Designing a minibinder against an Acidobacteriota STAS domain

A leucine on one of the target's helices lies among other nonpolar side chains, with a glutamate next door and a histidine-bearing loop across the site. The target is a STAS domain-containing protein from an Acidobacteriota bacterium, and the binder is an 84-residue helical minibinder. All structures and binding effects described here are computed, and none has been measured.

Target sequence: MGQQPPVLVKNFPDCRNQGACRAFLREMEAFLFQSYRPQIIFDLSHVDHMNAAGIDLLLKCIVQIANRDGYLKLASPSAQAALVLELTQLTGVVEIFDAVEGAMESFGVYHLAESHRPEPLPQNP

Starting binder sequence: GRFFVLEYLSEEDLEEALSALASLGGLSEERVYELFYTFLELFDMAVEAKIEEEGGMSEEEIERYVKEWFRENLEIVRRFARRR

Here is the predicted structure of the unmutated complex.
Amino acid sequence: MGQQPPVLVKNFPDCRNQGACRAFLREMEAFLFQSYRPQIIFDLSHVDHMNAAGIDLLLKCIVQIANRDGYLKLASPSAQAALVLELTQLTGVVEIFDAVEGAMESFGVYHLAESHRPEPLPQNP
Amino acid sequence: GRFFVLEYLSEEDLEEALSALASLGGLSEERVYELFYTFLELFDMAVEAKIEEEGGMSEEEIERYVKEWFRENLEIVRRFARRR
Repeated sequence: MGQQPPVLVKNFPDCRNQGACRAFLREMEAFLFQSYRPQIIFDLSHVDHMNAAGIDLLLKCIVQIANRDGYLKLASPSAQAALVLELTQLTGVVEIFDAVEGAMESFGVYHLAESHRPEPLPQNP
Repeated sequence: GRFFVLEYLSEEDLEEALSALASLGGLSEERVYELFYTFLELFDMAVEAKIEEEGGMSEEEIERYVKEWFRENLEIVRRFARRR
């Protein structure tokens, strides 16, 4: 194990484009096949409209990540996406953050320019 | 698109849902309609899942579930609209 567990940030697709949706799922399946306890953030900032296909993709990813004993967090949903996540009760299943930085900090990943410094050392080996 | 749940909702119900979604603010008319159609899609999914979970449902059971689901989720929309 390295100094900090890696955190993968992925741009979640707008699933009104079914091709992008299927490509994302295949990409996640390939990644997860080789992963153990992955820590993943889906950046929702490029999702202009969260639809039922997007929710279906998300649910599949939740199951697949859980099957690898991993953690999934969501970041940067629009107001529309946030409402849809609440209507589907996914707000009780996955943690949702206003920004990717907050989600990364929740996994223990920090930027050196931050006003807080968890340790005097440059990092903890 | 056809929506299964439309057989169980009145025109008044649909107008109420559309009005609630419009009250969220900050949405163009086009986006309100997009959200409305997504709302119906999620509704179809929820009803279909419930029927499968129960191993089938009578028309009366479906109608009761549809109306209950509709009311609960409309309340969620309205709470969302009240946020700062």

That leucine is the target's Leu87. At the start, the binder's third helix runs past the target's Arg16, His49 and Ala52 and also reaches Leu83, Val84 and Leu87. Its fourth helix lies against target residues Ala82, Leu83, Glu86 and Leu87. All mutations are in the binder, and each variant is compared with the template, the best design up to that point.

What happens with Glu34Val/Glu41Tyr/Met45Val/Phe80Leu?

Prediction: Predicted affinity decreases sharply. In the template, Glu34 forms a salt bridge with target Arg16, Glu41 and Met45 rest on target Ala52, and Phe80 covers target Ala82, Leu83 and Glu86. Valine cannot keep the salt bridge, but the variant has no reliable modelled pose, and the loss cannot be assigned to one mutation.

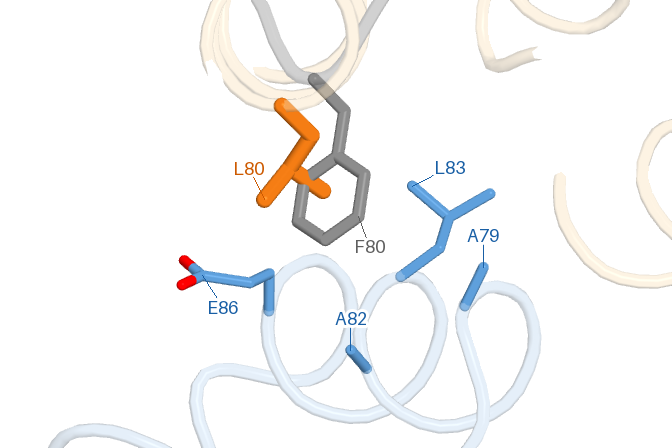
Phe80Leu beside target Ala82, Leu83 and Glu86, with the old side chain in gray, the new one in orange and target residues in blue. These views use one predicted model apiece and draw its polar contacts as dashes; some don't hold up in repeat predictions, and the text doesn't count them.

How does Glu34Gln/Thr38Leu/Asn73Tyr/Ile76Lys compare?

Prediction: Predicted affinity is lower, and the binder's placement is uncertain. Glutamine lacks the charge that pairs with target Arg16, and leucine cannot make Thr38's hydrogen bond to target His49. Asn73 and Ile76, both against target Leu87, give way to a bulky ring and a charge. Any of these could contribute.

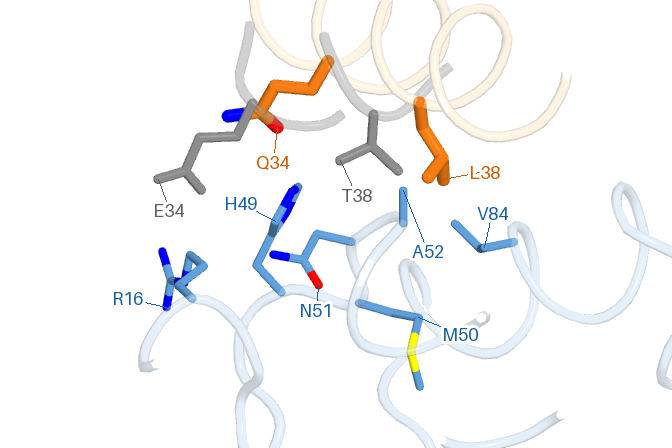
Thr38Leu and Glu34Gln near target Arg16, His49 and Asn51.

What is the effect of Arg31Tyr/Glu34Leu/Thr38Val/Val77Tyr?

Prediction: Predicted affinity decreases. The template's Arg31, Glu34 and Thr38 make polar contacts with the target's Asp48 backbone, Arg16 and His49, respectively, while Val77 touches target Leu83. A more hydrophobic face may suit those polar loops poorly, though the variant yields no dependable pose to confirm this.

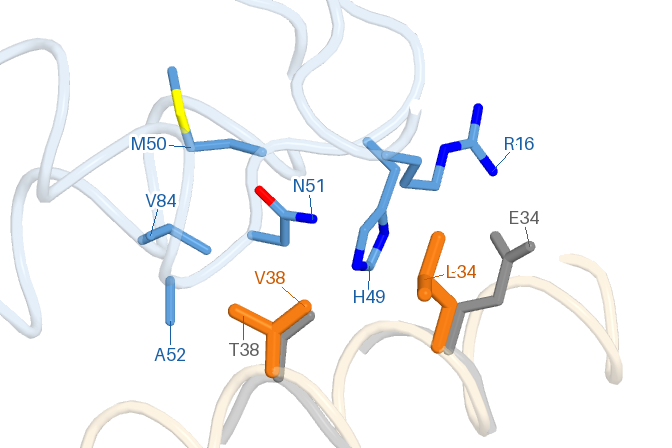
Thr38Val and Glu34Leu, overlaid on the template's pose, near target Arg16 and His49.

What does Thr38Asn do by itself?

Prediction: Predicted affinity is lower. Threonine hydrogen-bonds to target His49, and asparagine offers polar groups with a different reach and geometry. The fit may suffer in this template, but the new contacts cannot be modelled with confidence.

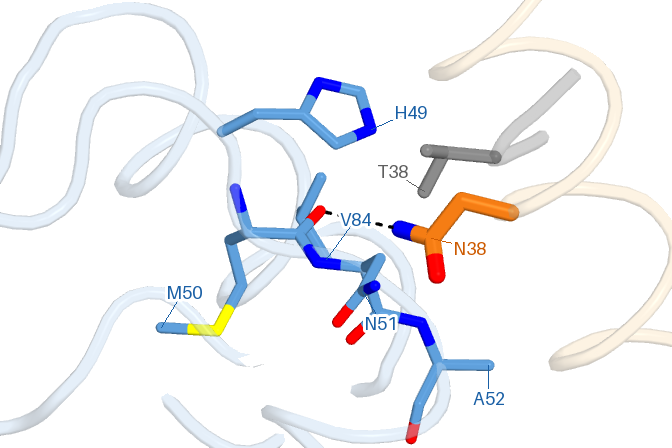
Thr38Asn near target His49, Met50 and Asn51.

How does the binder respond to Leu42Tyr?

Prediction: Predicted affinity decreases. Leu42 nestles against the target's Val84, Leu87 and Thr88, a largely nonpolar surface. Tyrosine's larger, rigid ring probably crowds this space, although no trustworthy pose emerges to show a clash.

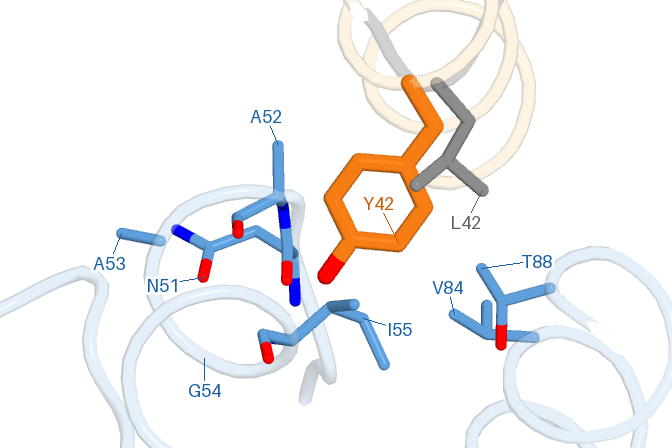
Leu42Tyr, overlaid on the template's pose, among target Ala52, Ile55, Val84 and Thr88.

What follows from Thr38Asp/Glu41Asp/Phe80Arg?

Prediction: The variant has lower predicted affinity and no settled binding position. It puts a negative charge where Thr38 meets target His49, shortens the side chain that reaches target Ala52, and replaces the ring over target Leu83 with a long cation. These effects cannot be separated.

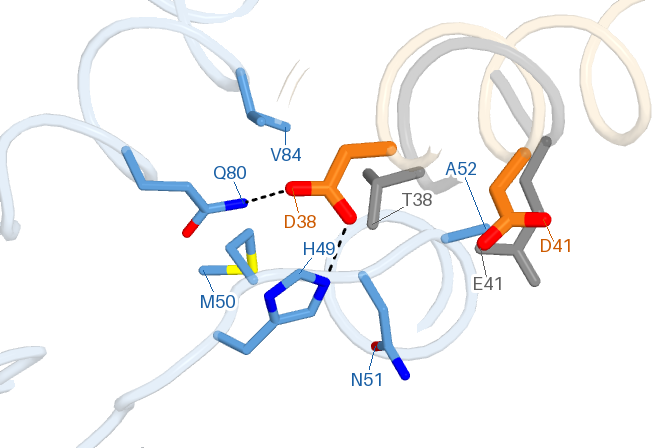
Thr38Asp and Glu41Asp near target His49, Asn51 and Ala52.

What about Val66Ala?

Prediction: Predicted affinity increases. Neither valine nor alanine at this fourth-helix position makes a lasting contact with the target. The only new proximity, between binder Arg31 and target Arg16, brings like charges together, so the contacts do not explain the gain. Alanine favors helices more than valine does, which may help indirectly. This variant becomes the template.

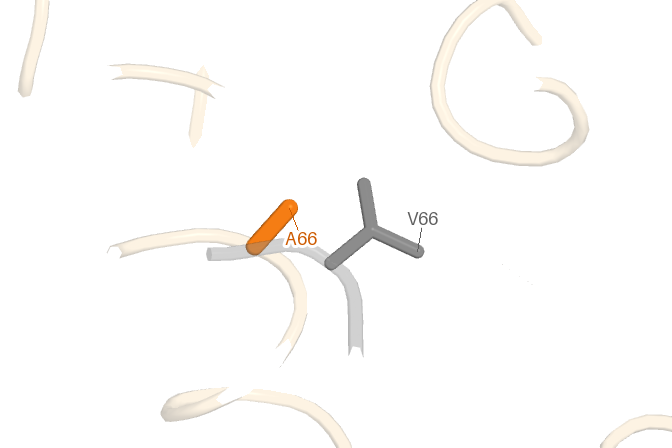
Val66Ala, with no target residue close enough to be drawn.

What does Phe80His change?

Prediction: Predicted affinity increases greatly. Like phenylalanine, histidine packs against target Ala82 and Leu83, but it also forms a hydrogen bond with target Glu86, which phenylalanine could only lean against. A ring with polar nitrogens appears well suited to this boundary between nonpolar surface and a carboxylate. His80 joins Ala66 in the template.

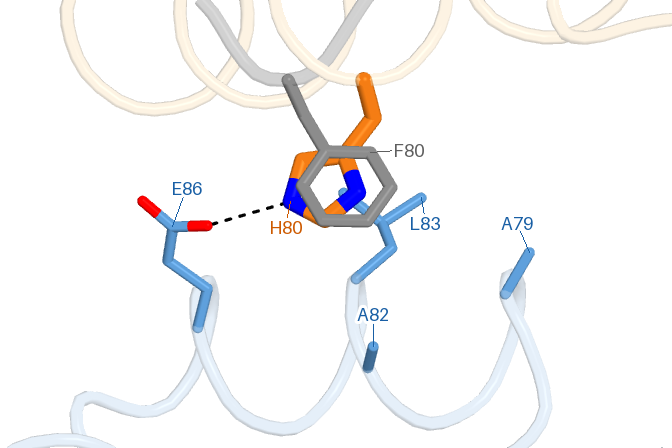
Phe80His beside target Ala82, Leu83 and Glu86.

How does Arg31Glu fare?

Prediction: Predicted affinity is essentially unchanged. Arg31 lies near the like-charged target Arg16, so reversing its charge might seem helpful. However, Glu31 forms no persistent contact with the target, which suggests that the charge here matters little. The template keeps Arg31.

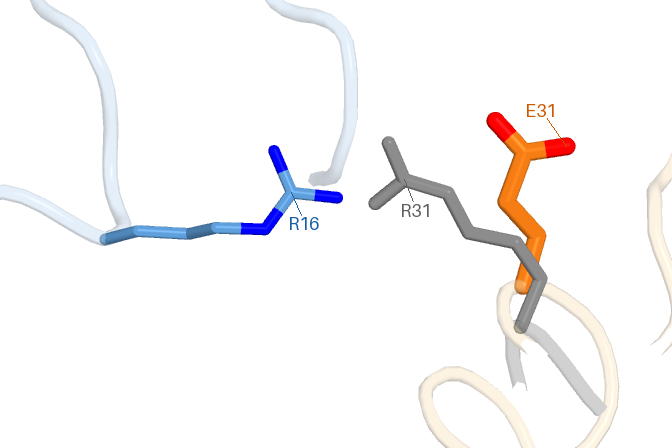
Arg31Glu near target Arg16.

What happens with Arg31Glu/Thr38Leu/Lys50Glu/Ile51Ala?

Prediction: Predicted affinity is lower. Thr38 hydrogen-bonds to target His49 and touches Asn51, whereas Leu38 gives up both for target Val84. Binder Glu41 also loses its contact with target Ala52. Glu31 only grazes target Arg16, and binder positions 50 and 51 stay clear of the target. Since Arg31Glu alone has little effect, the lost polar contact at 38 is a plausible cause, though indirect effects from 50 and 51 remain possible.

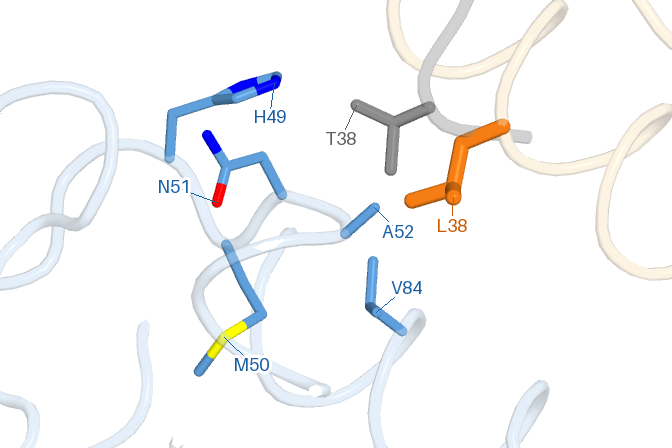
Thr38Leu near target His49, Asn51 and Val84.

What is the result of Thr38Ser/Ile76His/His80Ile?

Prediction: Predicted affinity decreases steeply, leaving the pose unresolved. Serine retains a hydroxyl like the one that meets target His49, but isoleucine cannot reproduce His80's hydrogen bond to target Glu86. Histidine also replaces the nonpolar Ile76 against target Glu86 and Leu87. Exchanging the chemistry of these two fourth-helix positions may be costly, but neither change is isolated.

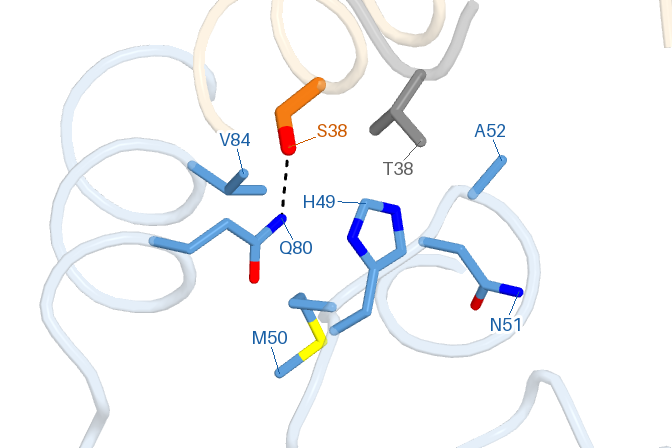
Thr38Ser near target His49, Met50 and Asn51.

How does Leu42Phe compare with the template?

Prediction: Predicted affinity is much lower. In this template, Leu42 fits among target Ala52, Leu87 and Thr88, while the phenylalanine variant cannot be placed reliably. Phenylalanine lacks tyrosine's hydroxyl, yet both substitutions lower predicted affinity, which points to the size and shape of the ring as the likely difficulty.

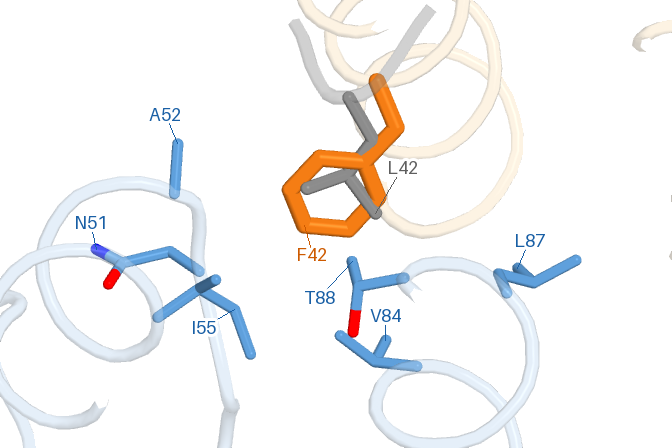
Leu42Phe among target Ala52, Val84, Leu87 and Thr88.

What does Arg31Pro do?

Prediction: A large decrease in affinity is predicted. Arg31 is close to target Arg16, while Pro31 has no sustained target contact, and binder Glu34 stops packing against target His49. Because glutamate is tolerated at 31, losing arginine is an unlikely explanation. Proline lacks a backbone NH and probably distorts this part of the third helix.

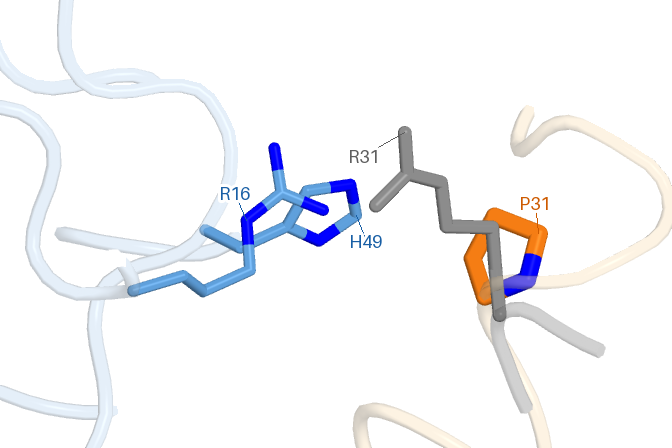
Arg31Pro near target Arg16 and His49.

What comes of Leu24Pro/Glu34Gln/Arg79Trp/Arg84Ile?

Prediction: Predicted affinity is far lower, with no credible pose. The mutations remove the charges behind two salt bridges, from Glu34 to target Arg16 and from Arg79 to target Glu86. Leu24 and Arg84 only brush target Leu83 and Ala79, respectively, but proline at 24 could disturb the binder's second helix. The share of each mutation is unknown.

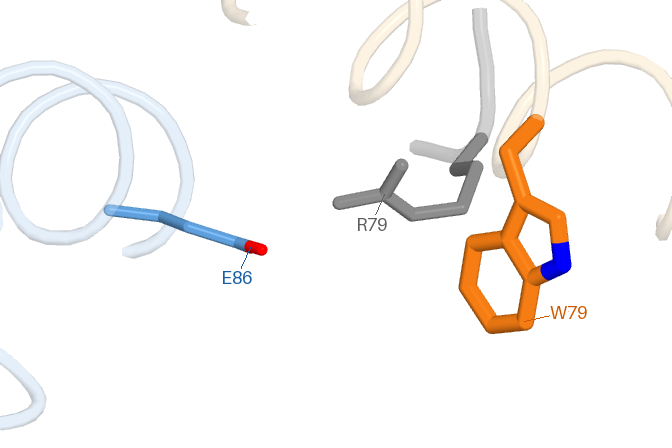
Arg79Trp, overlaid on the template's pose, beside target Glu86.

How does Arg2Gln/Thr38Asn/Trp69Arg perform?

Prediction: Predicted affinity is higher. Asn38 trades threonine's hydrogen bond to target His49 for one to the target's Met50 backbone, while packing against His49 and Asn51. Trp69 scarcely reaches target Leu87, whereas Arg69 hydrogen-bonds to that residue's backbone and lies against Gln89. Position 2 makes no steady contact with either side chain.

Elsewhere, binder Arg31 gains a hydrogen bond to target His49, and Met45 reaches target Ile55. Binder Leu35 leaves target Gln80, and Leu42 leaves target Leu87 and Thr88. Thr38Asn alone lowers predicted affinity in the starting design, so its effect may depend on the surrounding sequence, or its companions may outweigh it. All three mutations enter the template.

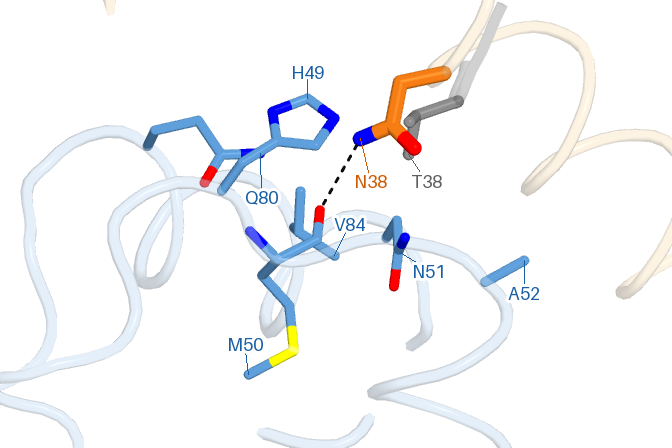
Thr38Asn beside target His49, Met50 and Asn51.

What is the effect of Ser23Glu?

Prediction: Predicted affinity stays about the same. Neither side chain at this second-helix position engages the target, so the added charge presumably has no partner there. The template retains Ser23.

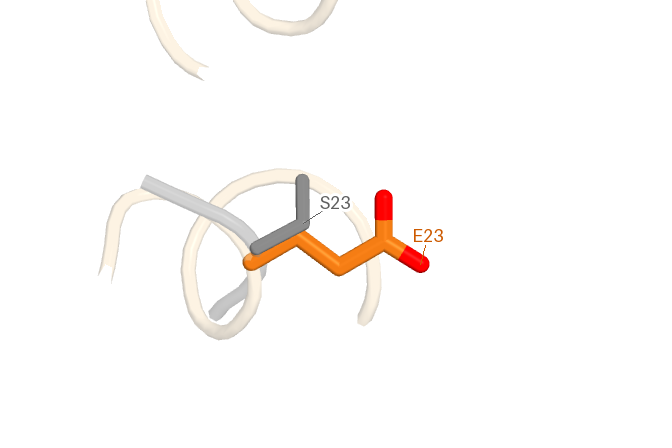
Ser23Glu, with no target residue near enough to be shown.

What happens with Glu34Asp?

Prediction: Predicted affinity decreases. Glu34 forms a salt bridge with target Arg16 and packs against His49. Aspartate has the same charge, but it loses the salt bridge and makes only glancing contact with His49. Being one methylene shorter, it apparently lacks the necessary reach.

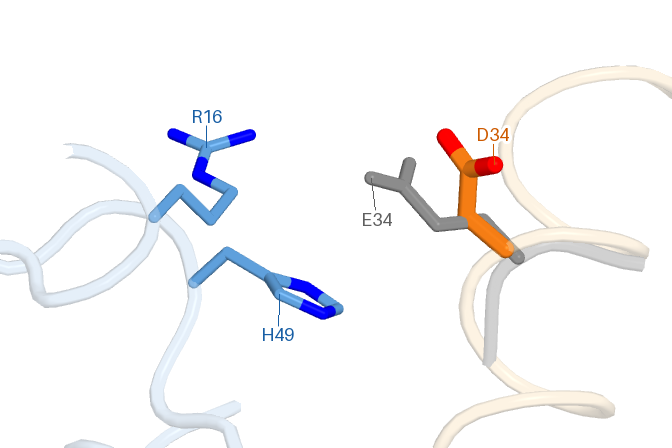
Glu34Asp near target Arg16 and His49.

How does His80Arg fare?

Prediction: Predicted affinity is much lower. His80 rests on target Leu83 and hydrogen-bonds to Glu86. Arginine could in principle pair with that glutamate, but the variant's pose is too uncertain to show any such contact. The position seems to favor a compact polar ring over a long, flexible cation.

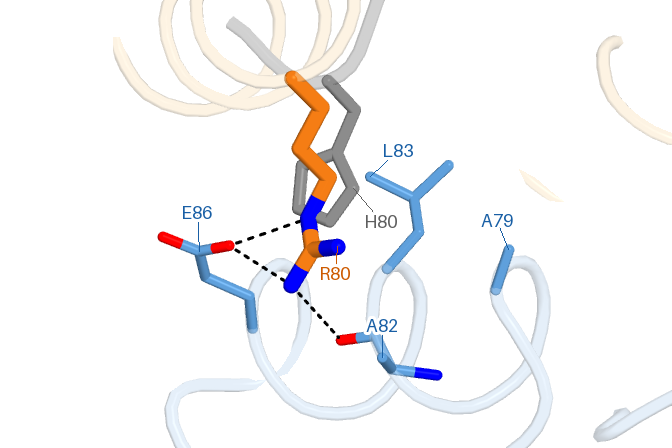
His80Arg beside target Ala82, Leu83 and Glu86.

What follows from Phe39Tyr/Phe43Met/Phe70Leu/Val77Met?

Prediction: Predicted affinity increases. Val77 only skims target Leu83 and Leu87, while the longer Met77 packs against Leu87. Tyr39 keeps phenylalanine's contact with that leucine, and binder Asn73 gains a hydrogen bond to its backbone. Positions 43 and 70 have no regular target contact before or after. Closer enclosure of Leu87 may explain the gain, though no single mutation can be credited. All four are carried forward.

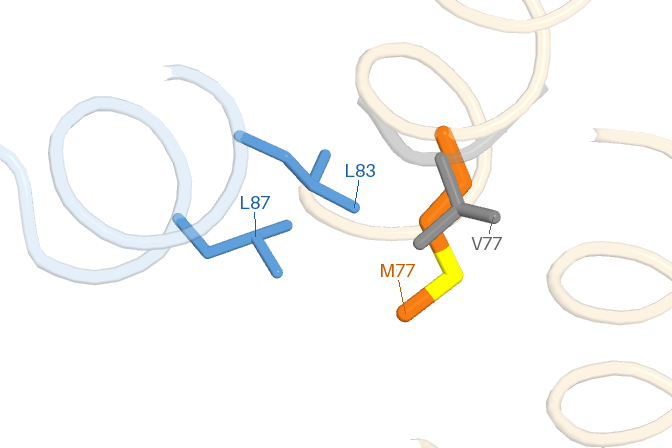
Val77Met near target Leu83 and Leu87.

This variant is the best design overall, with a confidently modelled interface and much higher predicted affinity than the start. It carries Arg2Gln/Thr38Asn/Phe39Tyr/Phe43Met/Val66Ala/Trp69Arg/Phe70Leu/Val77Met/Phe80His.

Final binder sequence: GQFFVLEYLSEEDLEEALSALASLGGLSEERVYELFYNYLELMDMAVEAKIEEEGGMSEEEIERYAKERLRENLEIMRRHARRR

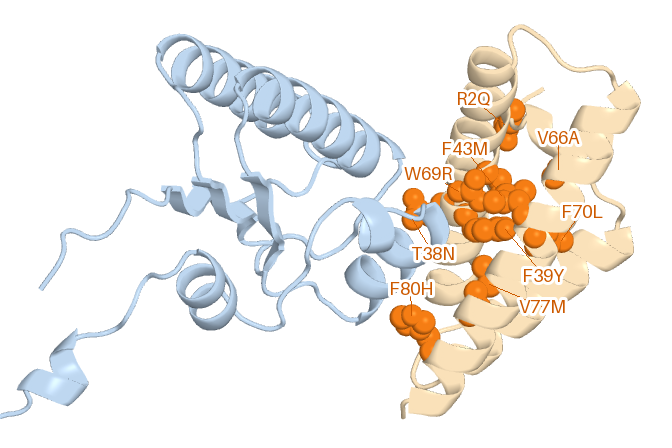
The final complex, with the target in pale blue, the binder in pale orange and side chains that differ from the start as orange spheres.

The predictions favor a binder that surrounds target Leu87 with largely nonpolar side chains, here Tyr39, Ile76 and Met77, while hydrogen-bond donors at 69 and 73 reach its backbone. Target Glu86 is met by a salt bridge from Arg79 and a hydrogen bond from His80, whose ring also covers target Leu83. Histidine at 80 has the clearest support from a single mutation. Around target Ala52 and Ile55, the favored design uses aliphatic Leu42 and Met45, with Glu41 alongside.

At the target's His49 loop, the predictions favor polar side chains: Arg31, which is replaceable in an earlier template, threonine or asparagine at 38 depending on context, and glutamate at 34. Glu34 still packs against His49 in the final model, although its salt bridge to Arg16 is no longer seen. Away from the interface, alanine is preferred to valine at 66. The changes to avoid, on these predictions, are aromatic rings at 42, proline at 31, the shorter aspartate at 34 and arginine at 80.